Mutating a minibinder against a Thermotogota Fur family regulator

The target was a Fur family transcriptional regulator from Thermotogota.

Target sequence: MYEELRNELKKRKYRITAQREMILKIFLESKGRHLGVDEVYRELLNRNVRVSKATVYRAVELLVELGFLRKLNFGEGLYRYELIDRSTRESHQHVICQKCGKIVEINSEQVKKIVSDISEKTGYVIKWHDLKFYGLCPECQKEESKAPESGQRTEISEEG

Starting binder sequence: SGEEEEEYEEEESEEEEEERDQKELLRDLIYLVKEVKRGSEEAEEKLKRMLKYMNPQERRRFKEEMRRRGLHIEMVEKAQ

Predicted structure:
Amino acid sequence: MYEELRNELKKRKYRITAQREMILKIFLESKGRHLGVDEVYRELLNRNVRVSKATVYRAVELLVELGFLRKLNFGEGLYRYELIDRSTRESHQHVICQKCGKIVEINSEQVKKIVSDISEKTGYVIKWHDLKFYGLCPECQKEESKAPESGQRTEISEEG
Amino acid sequence: SGEEEEEYEEEESEEEEEERDQKELLRDLIYLVKEVKRGSEEAEEKLKRMLKYMNPQERRRFKEEMRRRGLHIEMVEKAQ
Repeated sequence: MYEELRNELKKRKYRITAQREMILKIFLESKGRHLGVDEVYRELLNRNVRVSKATVYRAVELLVELGFLRKLNFGEGLYRYELIDRSTRESHQHVICQKCGKIVEINSEQVKKIVSDISEKTGYVIKWHDLKFYGLCPECQKEESKAPESGQRTEISEEG
Repeated sequence: SGEEEEEYEEEESEEEEEERDQKELLRDLIYLVKEVKRGSEEAEEKLKRMLKYMNPQERRRFKEEMRRRGLHIEMVEKAQ
């Protein structure tokens, strides 16, 4: 991973810096989670790395451009970032709560049928897909309604 | 793009590395300002994010550099 980062930086004539590598390391150690600029900044401070939030923002955006991170849009200018696994690609279907950031991974047979239909219509062999849905989780819905203890269930698996 | 003479020392301090980071930050900010003046909405969004994350010293340096170059943009003048 780090050798690939150095190669991409050199290819685009960017300076190779310890802070850019450390930011990538933070995401590697946080595999399966997403982080915002403030969270990355705090983690760097905890490791005694002196950097401004603006520099952190520049670095994560650069890592997105280089294909090491993907950017998640939580609305209202709130962005979070997560590691792209460049060594292995797996199909993912995520539902993301825009209020609390909760991510639920789903395995929808209907999405599999859509992917198959697209493959048939385009002639492409689809190796993997990355599908994200943005909305509001049941817990955040309950908070907005201020509903008294309604006993909601949070089930998201359905087979078609 | 101009070639600038850079001083690199084998035992570069954290302060020297941070100063180079700040120089690159200013360069990128000025590029974004020019793109915003050309009507780029993507550049405008990035500049808003940068303004949000800049500390007061970075904002002062940025505003001073803009003044030196004769560049003016309303969103920067309103940033505190």

All structures and binding outcomes described here were computed predictions, not measurements.

Round 1 changed the starting binder from E to I at position 24 and E to A at position 58. Predicted affinity fell sharply, and no reliable bound arrangement emerged. E24, in the first helix, had formed salt bridges with target R15, R20 and R58, while E58, in the third, had hydrogen-bonded to target S52. Neither replacement could make such bonds, though their separate costs were unknown. The starting design remained the running best.

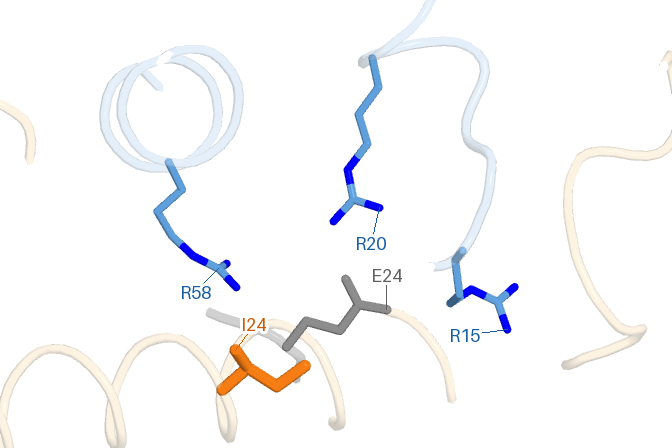
E to I at binder position 24 beside target R15, R20 and R58, with the old side chain gray, the new one orange and target residues blue. In every panel, a dashed line is a polar contact in that particular model; the discussion ignores those that don't recur across predictions.

Round 2 combined E to K at position 24 with R to Y at position 27. Predicted affinity dropped steeply. K24 only grazed target R58, and binder D21 lost its salt bridge to target R15. Y27 removed a positive charge near target R58 but found no lasting contact. Placing lysine among the target's arginines probably outweighed any relief.

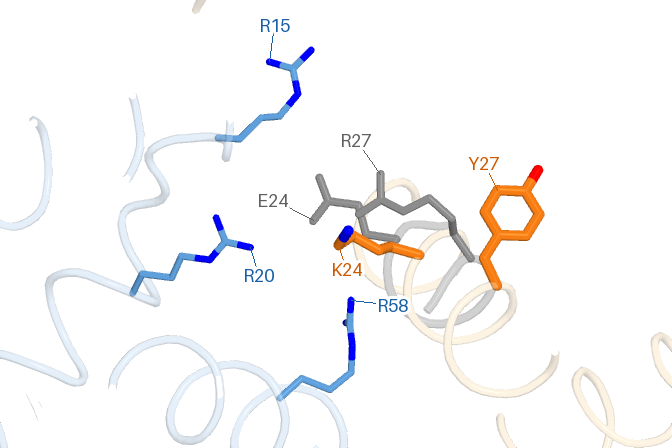
E to K at binder position 24 and R to Y at position 27, with target R15, R20 and R58.

In round 3, D to Q at position 28 lowered predicted affinity. This first-helix residue still lay against target R58, but its salt bridge became a neutral hydrogen bond. Although binder R49 gained contact with target G77, the result suggested that the charge at 28 mattered.

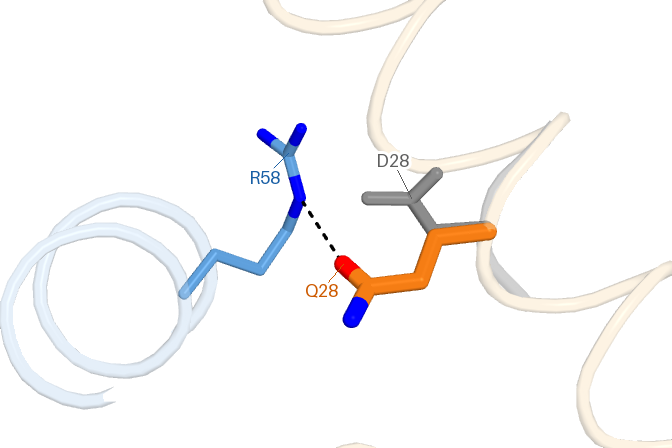
D to Q at binder position 28, with target R58.

Round 4 paired L to F at position 25 with D to R at position 28. Predicted affinity fell a long way, leaving no dependable model of the complex. L25 had rested on target A54 and R58, and D28 had paired with that arginine. Crowding by the ring, charge repulsion or both could have been responsible.

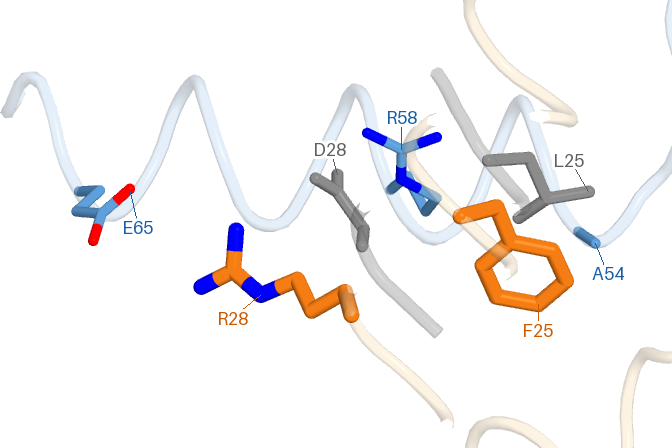
L to F at binder position 25 and D to R at position 28, with target A54, R58 and E65.

Round 5 tried Y to D at position 53, and predicted affinity plunged. The tyrosine, in the second helix, had lain against target V37, K53, A54 and Y57. With aspartate the binder had no convincing placement, probably because a short, charged side chain could not cover that largely nonpolar surface.

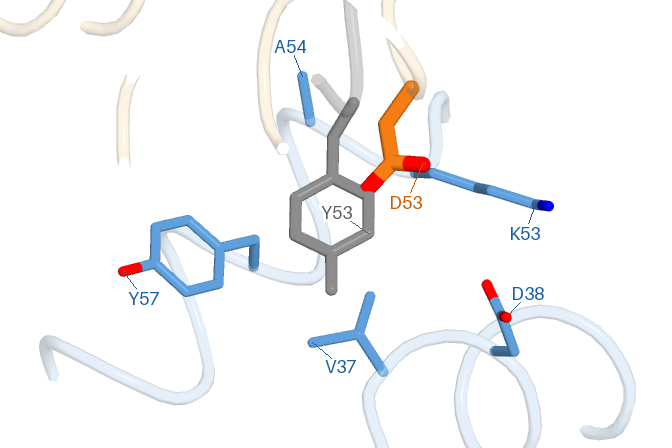
Y to D at binder position 53, with target V37, K53, A54 and Y57.

Round 6 tested E to K at position 24 alone. Predicted affinity fell heavily. The glutamate's salt bridges gave way to glancing contacts with target R15 and R58, and binder E12 replaced D21 as a partner of target R15. The lysine was thus enough to cause a loss like that of round 2, consistent with repulsion from the arginines.

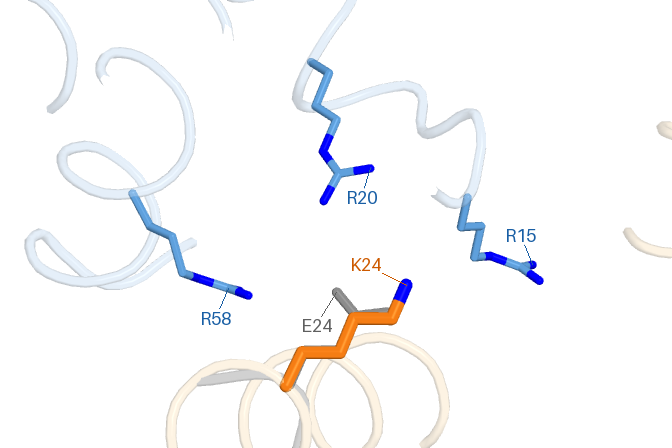
E to K at binder position 24, with target R15, R20 and R58.

Round 7 made two second-helix mutations, E to R at position 45 and M to W at position 50. Predicted affinity declined. E45 had brushed target G77 and Y79, whereas R45 held no contact. W50 kept the methionine's contacts with target Y57 and R58 and added packing and a backbone hydrogen bond at target A54. Those additions did not yield a net gain, and neither mutation could be singled out.

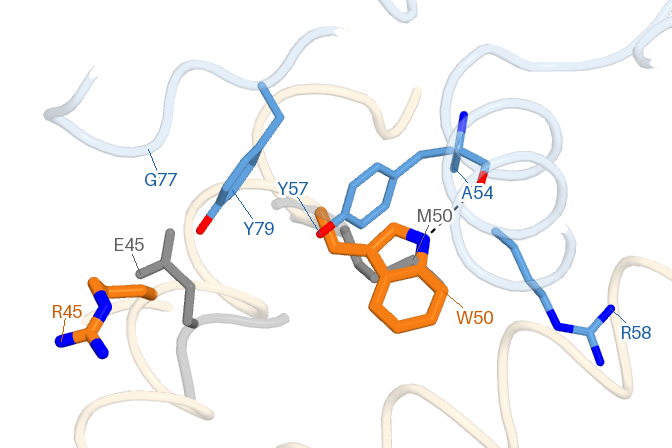
M to W at binder position 50 and E to R at position 45, with target A54, Y57, R58, G77 and Y79.

With L to V at position 25 in round 8, predicted affinity fell. Valine still met target R58 but no longer reached target A54, suggesting that leucine's extra length helped fill this spot.

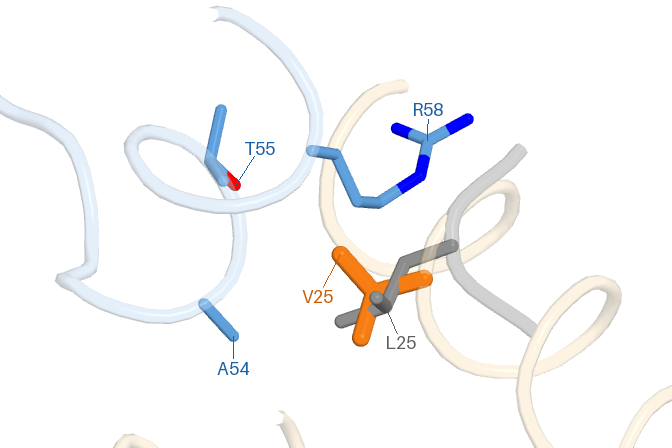
L to V at binder position 25, with target A54, T55 and R58.

Round 9 introduced E to Y at position 17, in the first helix, and predicted affinity decreased. The glutamate had only skimmed target R15, T17 and A18. The tyrosine settled against target R15, T17 and Q19, hydrogen-bonding to Q19. Meanwhile binder D21 traded its bonds with target R15 and Q19 for bonds with T55 and R58. These contacts did not clearly explain the loss.

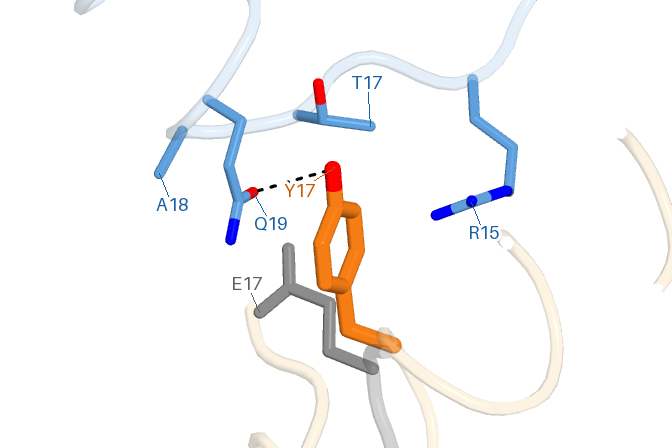
E to Y at binder position 17, with target R15, T17, A18 and Q19.

Round 10 substituted Y to P at position 53. Predicted affinity fell drastically, and the binder's position became uncertain. Like aspartate, proline lacked the broad aromatic surface that had covered target V37, K53, A54 and Y57, and it may also have distorted the helix.

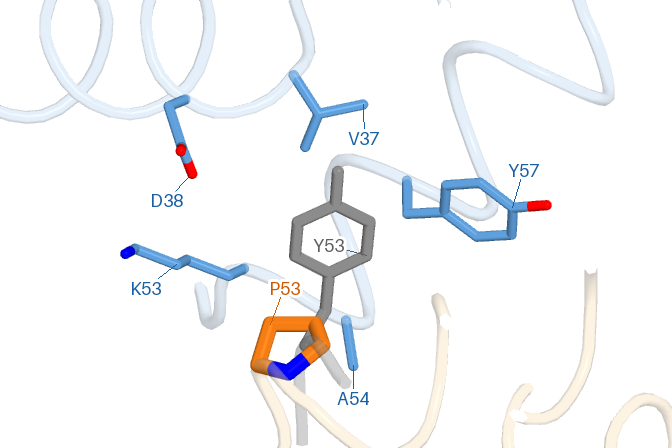
Y to P at binder position 53, with target V37, K53, A54 and Y57.

In round 11, E to S at position 24 left predicted affinity about the same. Serine replaced the salt bridges with a hydrogen bond to target R58. Binder D21 shifted from target R15 and Q19 to T55 and a salt bridge with R58, perhaps compensating, and binder R49 gained contact with target G77. A negative charge at 24 therefore seemed dispensable, although lysine was poorly tolerated. The starting design stayed the running best.

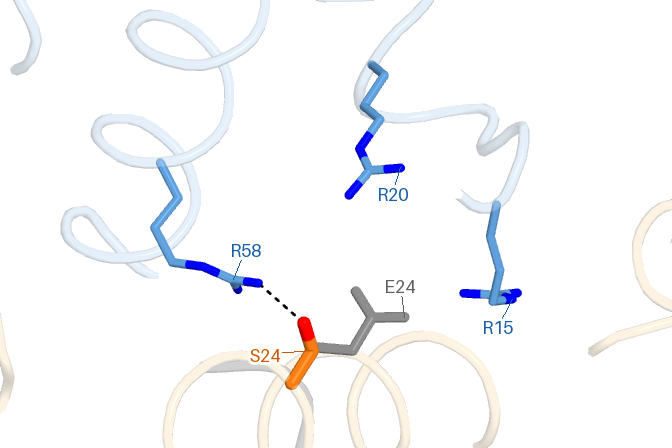
E to S at binder position 24, with target R15, R20 and R58.

Round 12 changed R to Q at position 49, in the second helix. Predicted affinity rose. Like arginine, glutamine lay against target Y57 and Y79 and hydrogen-bonded to the backbone of target G77. Binder E45 now also rested on target Y79. The shorter, neutral side chain may have let this region fit more closely, or eased repulsion from a positively charged target surface. This design became the running best.

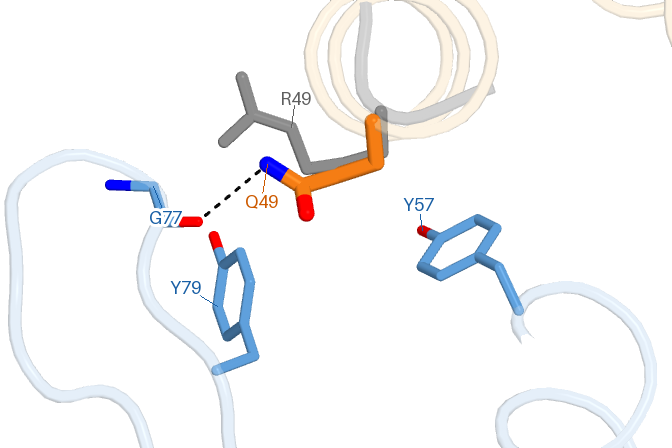
R to Q at binder position 49, with target Y57, G77 and Y79.

Round 13 added E to K at position 9 and E to L at position 58. Predicted affinity barely moved. Position 9, in the first helix, lost contact with target I16, and L58 exchanged the hydrogen bond to target S52 for a faint touch on A54. Near target R58, binder M50 lost its packing and binder R27 brought a like charge close. The bond to S52 appeared nonessential, which pointed tentatively to the isoleucine as the problem in round 1. Neither mutation was kept.

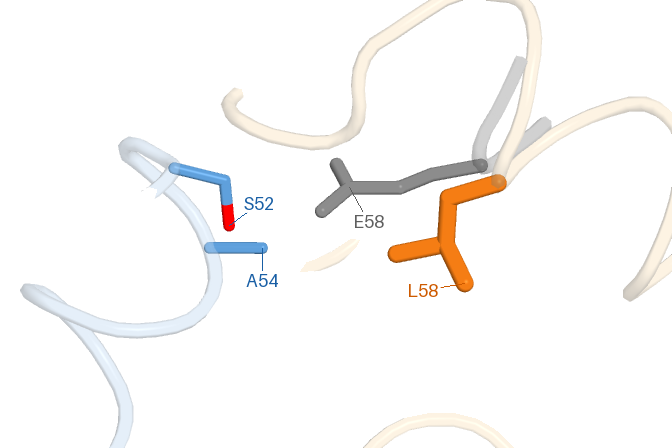
E to L at binder position 58, with target S52 and A54.

Round 14 brought together E to V at position 9 and M to L at position 50, and predicted affinity increased. V9 gave up the contact with target I16. L50 lay against target A54 as well as Y57 and R58, while binder Y53 left A54 and binder D21 gained packing on target T55. Compact, branched leucine plausibly fitted this patch well, but the gain could only be credited to the pair. Both mutations joined Q49 in the running best.

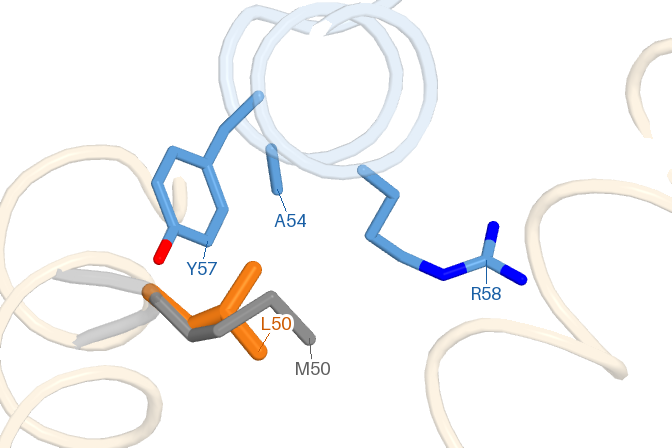
M to L at binder position 50, with target A54, Y57 and R58.

Round 15 tried E to Y at position 18 and H to Y at position 72. Predicted affinity held roughly steady. In the first helix, E18's salt bridge to target R50 was replaced by ring packing on target R50 and V51, apparently an even trade. Binder position 72, in a loop, had no stable target contact before or after.

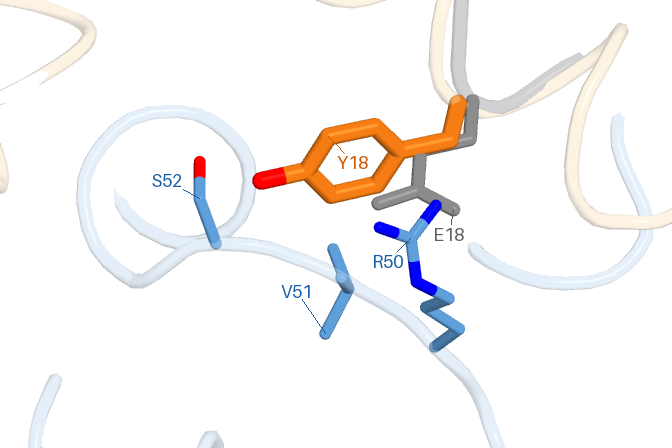
E to Y at binder position 18, with target R50, V51 and S52.

Round 16 coupled E to Y at position 18 with R to A at position 20, with little change in predicted affinity. Y18 again lay on target R50 and V51. Binder A20 still touched target R15, as the arginine had, so a long side chain seemed unnecessary there.

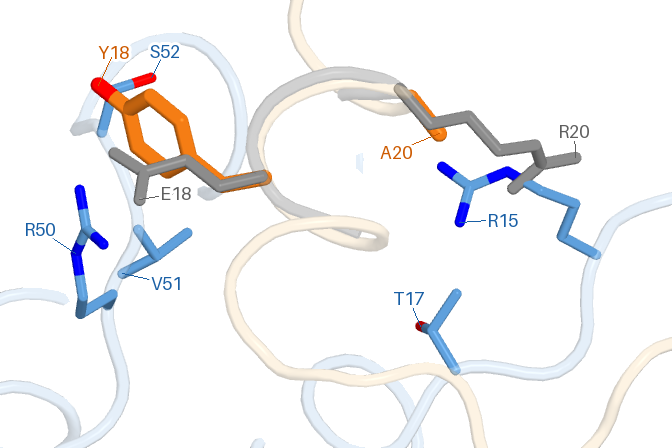
E to Y at binder position 18 and R to A at position 20, with target R15, T17, R50, V51 and S52.

Round 17 combined E to Y at position 18 with E to D at position 45. Predicted affinity was essentially unchanged. Y18 made the same exchange at target R50, and D45 preserved the glutamate's hydrogen bond and packing with target Y79, suggesting that either acid could serve. None of these tyrosine designs was carried forward.

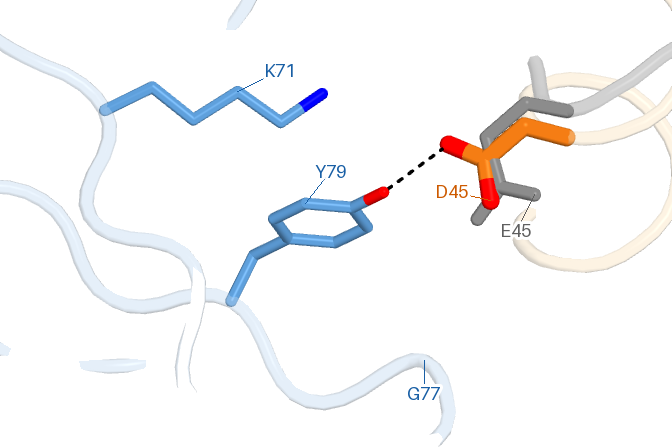
E to D at binder position 45, with target K71, G77 and Y79.

Round 18 made L to R at position 25 and Y to F at position 53. Predicted affinity went down. R25 lost target A54 and put a positive charge beside target R58, whose salt bridge with binder E24 disappeared. E24 bonded to the backbone of target R15 instead, and binder D21 lost target Q19 and T55. F53 kept the tyrosine's packing and added target A54. The arginine was the likelier cause, though it was not tested alone.

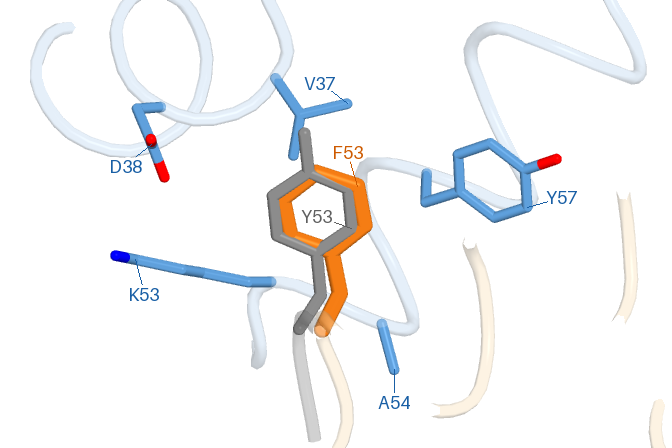
Y to F at binder position 53, with target V37, K53, A54 and Y57.

In round 19, E to Q at position 16 made no appreciable difference to predicted affinity. Neither side chain held a contact with the target from this first-helix position, which probably explained the indifference. The running best stood.

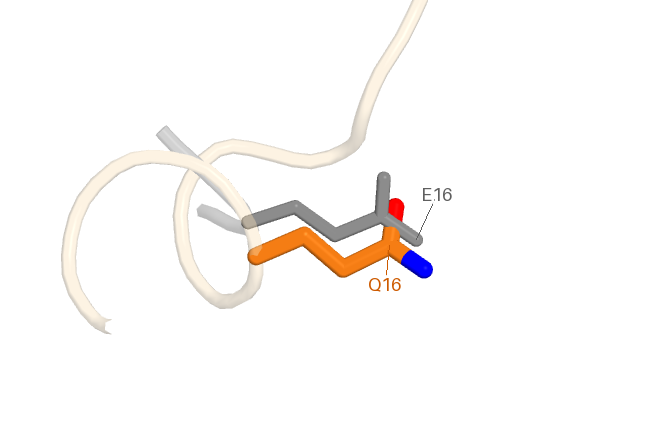
E to Q at binder position 16, with no target residue close enough to be drawn.

The best design overall came from round 14 and carried E to V at position 9, R to Q at position 49 and M to L at position 50. Its predicted affinity exceeded that of the start, and its interface was modelled with confidence.

Final binder sequence: SGEEEEEYVEEESEEEEEERDQKELLRDLIYLVKEVKRGSEEAEEKLKQLLKYMNPQERRRFKEEMRRRGLHIEMVEKAQ

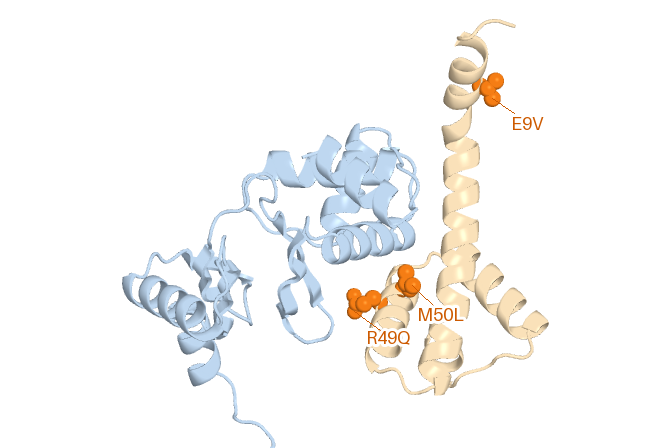
The whole final complex, with the target pale blue, the binder pale orange and side chains that differ from the start as orange spheres.

Against this target, the predictions favored acidic or polar side chains around R58 and nonpolar ones over the neighboring A54 and Y57. In the binder's first helix, that meant aspartate at 28, glutamate or serine at 24, and leucine at 25, with D21 reaching target Q19 and T55. In the second helix, they favored an aromatic ring at 53 over target V37, K53 and Y57, and glutamine at 49 against target Y57, G77 and Y79. Leucine at 50, introduced with valine at 9, and an acid at 45 facing target Y79 completed that surface. Binder positions 16, 18, 20, 58 and 72 tolerated the replacements in rounds 13 and 15 to 19.

The predictions disfavored lysine at binder position 24, valine at 25, glutamine at 28, and aspartate or proline at 53. Arginine at 25 or 28, tested only in pairs, also looked unsuitable so near target R58. Tyrosine at 17 and the design with tryptophan at 50 both added contacts yet lowered predicted affinity, so matching charge and shape appeared to count for more than touching more of the target.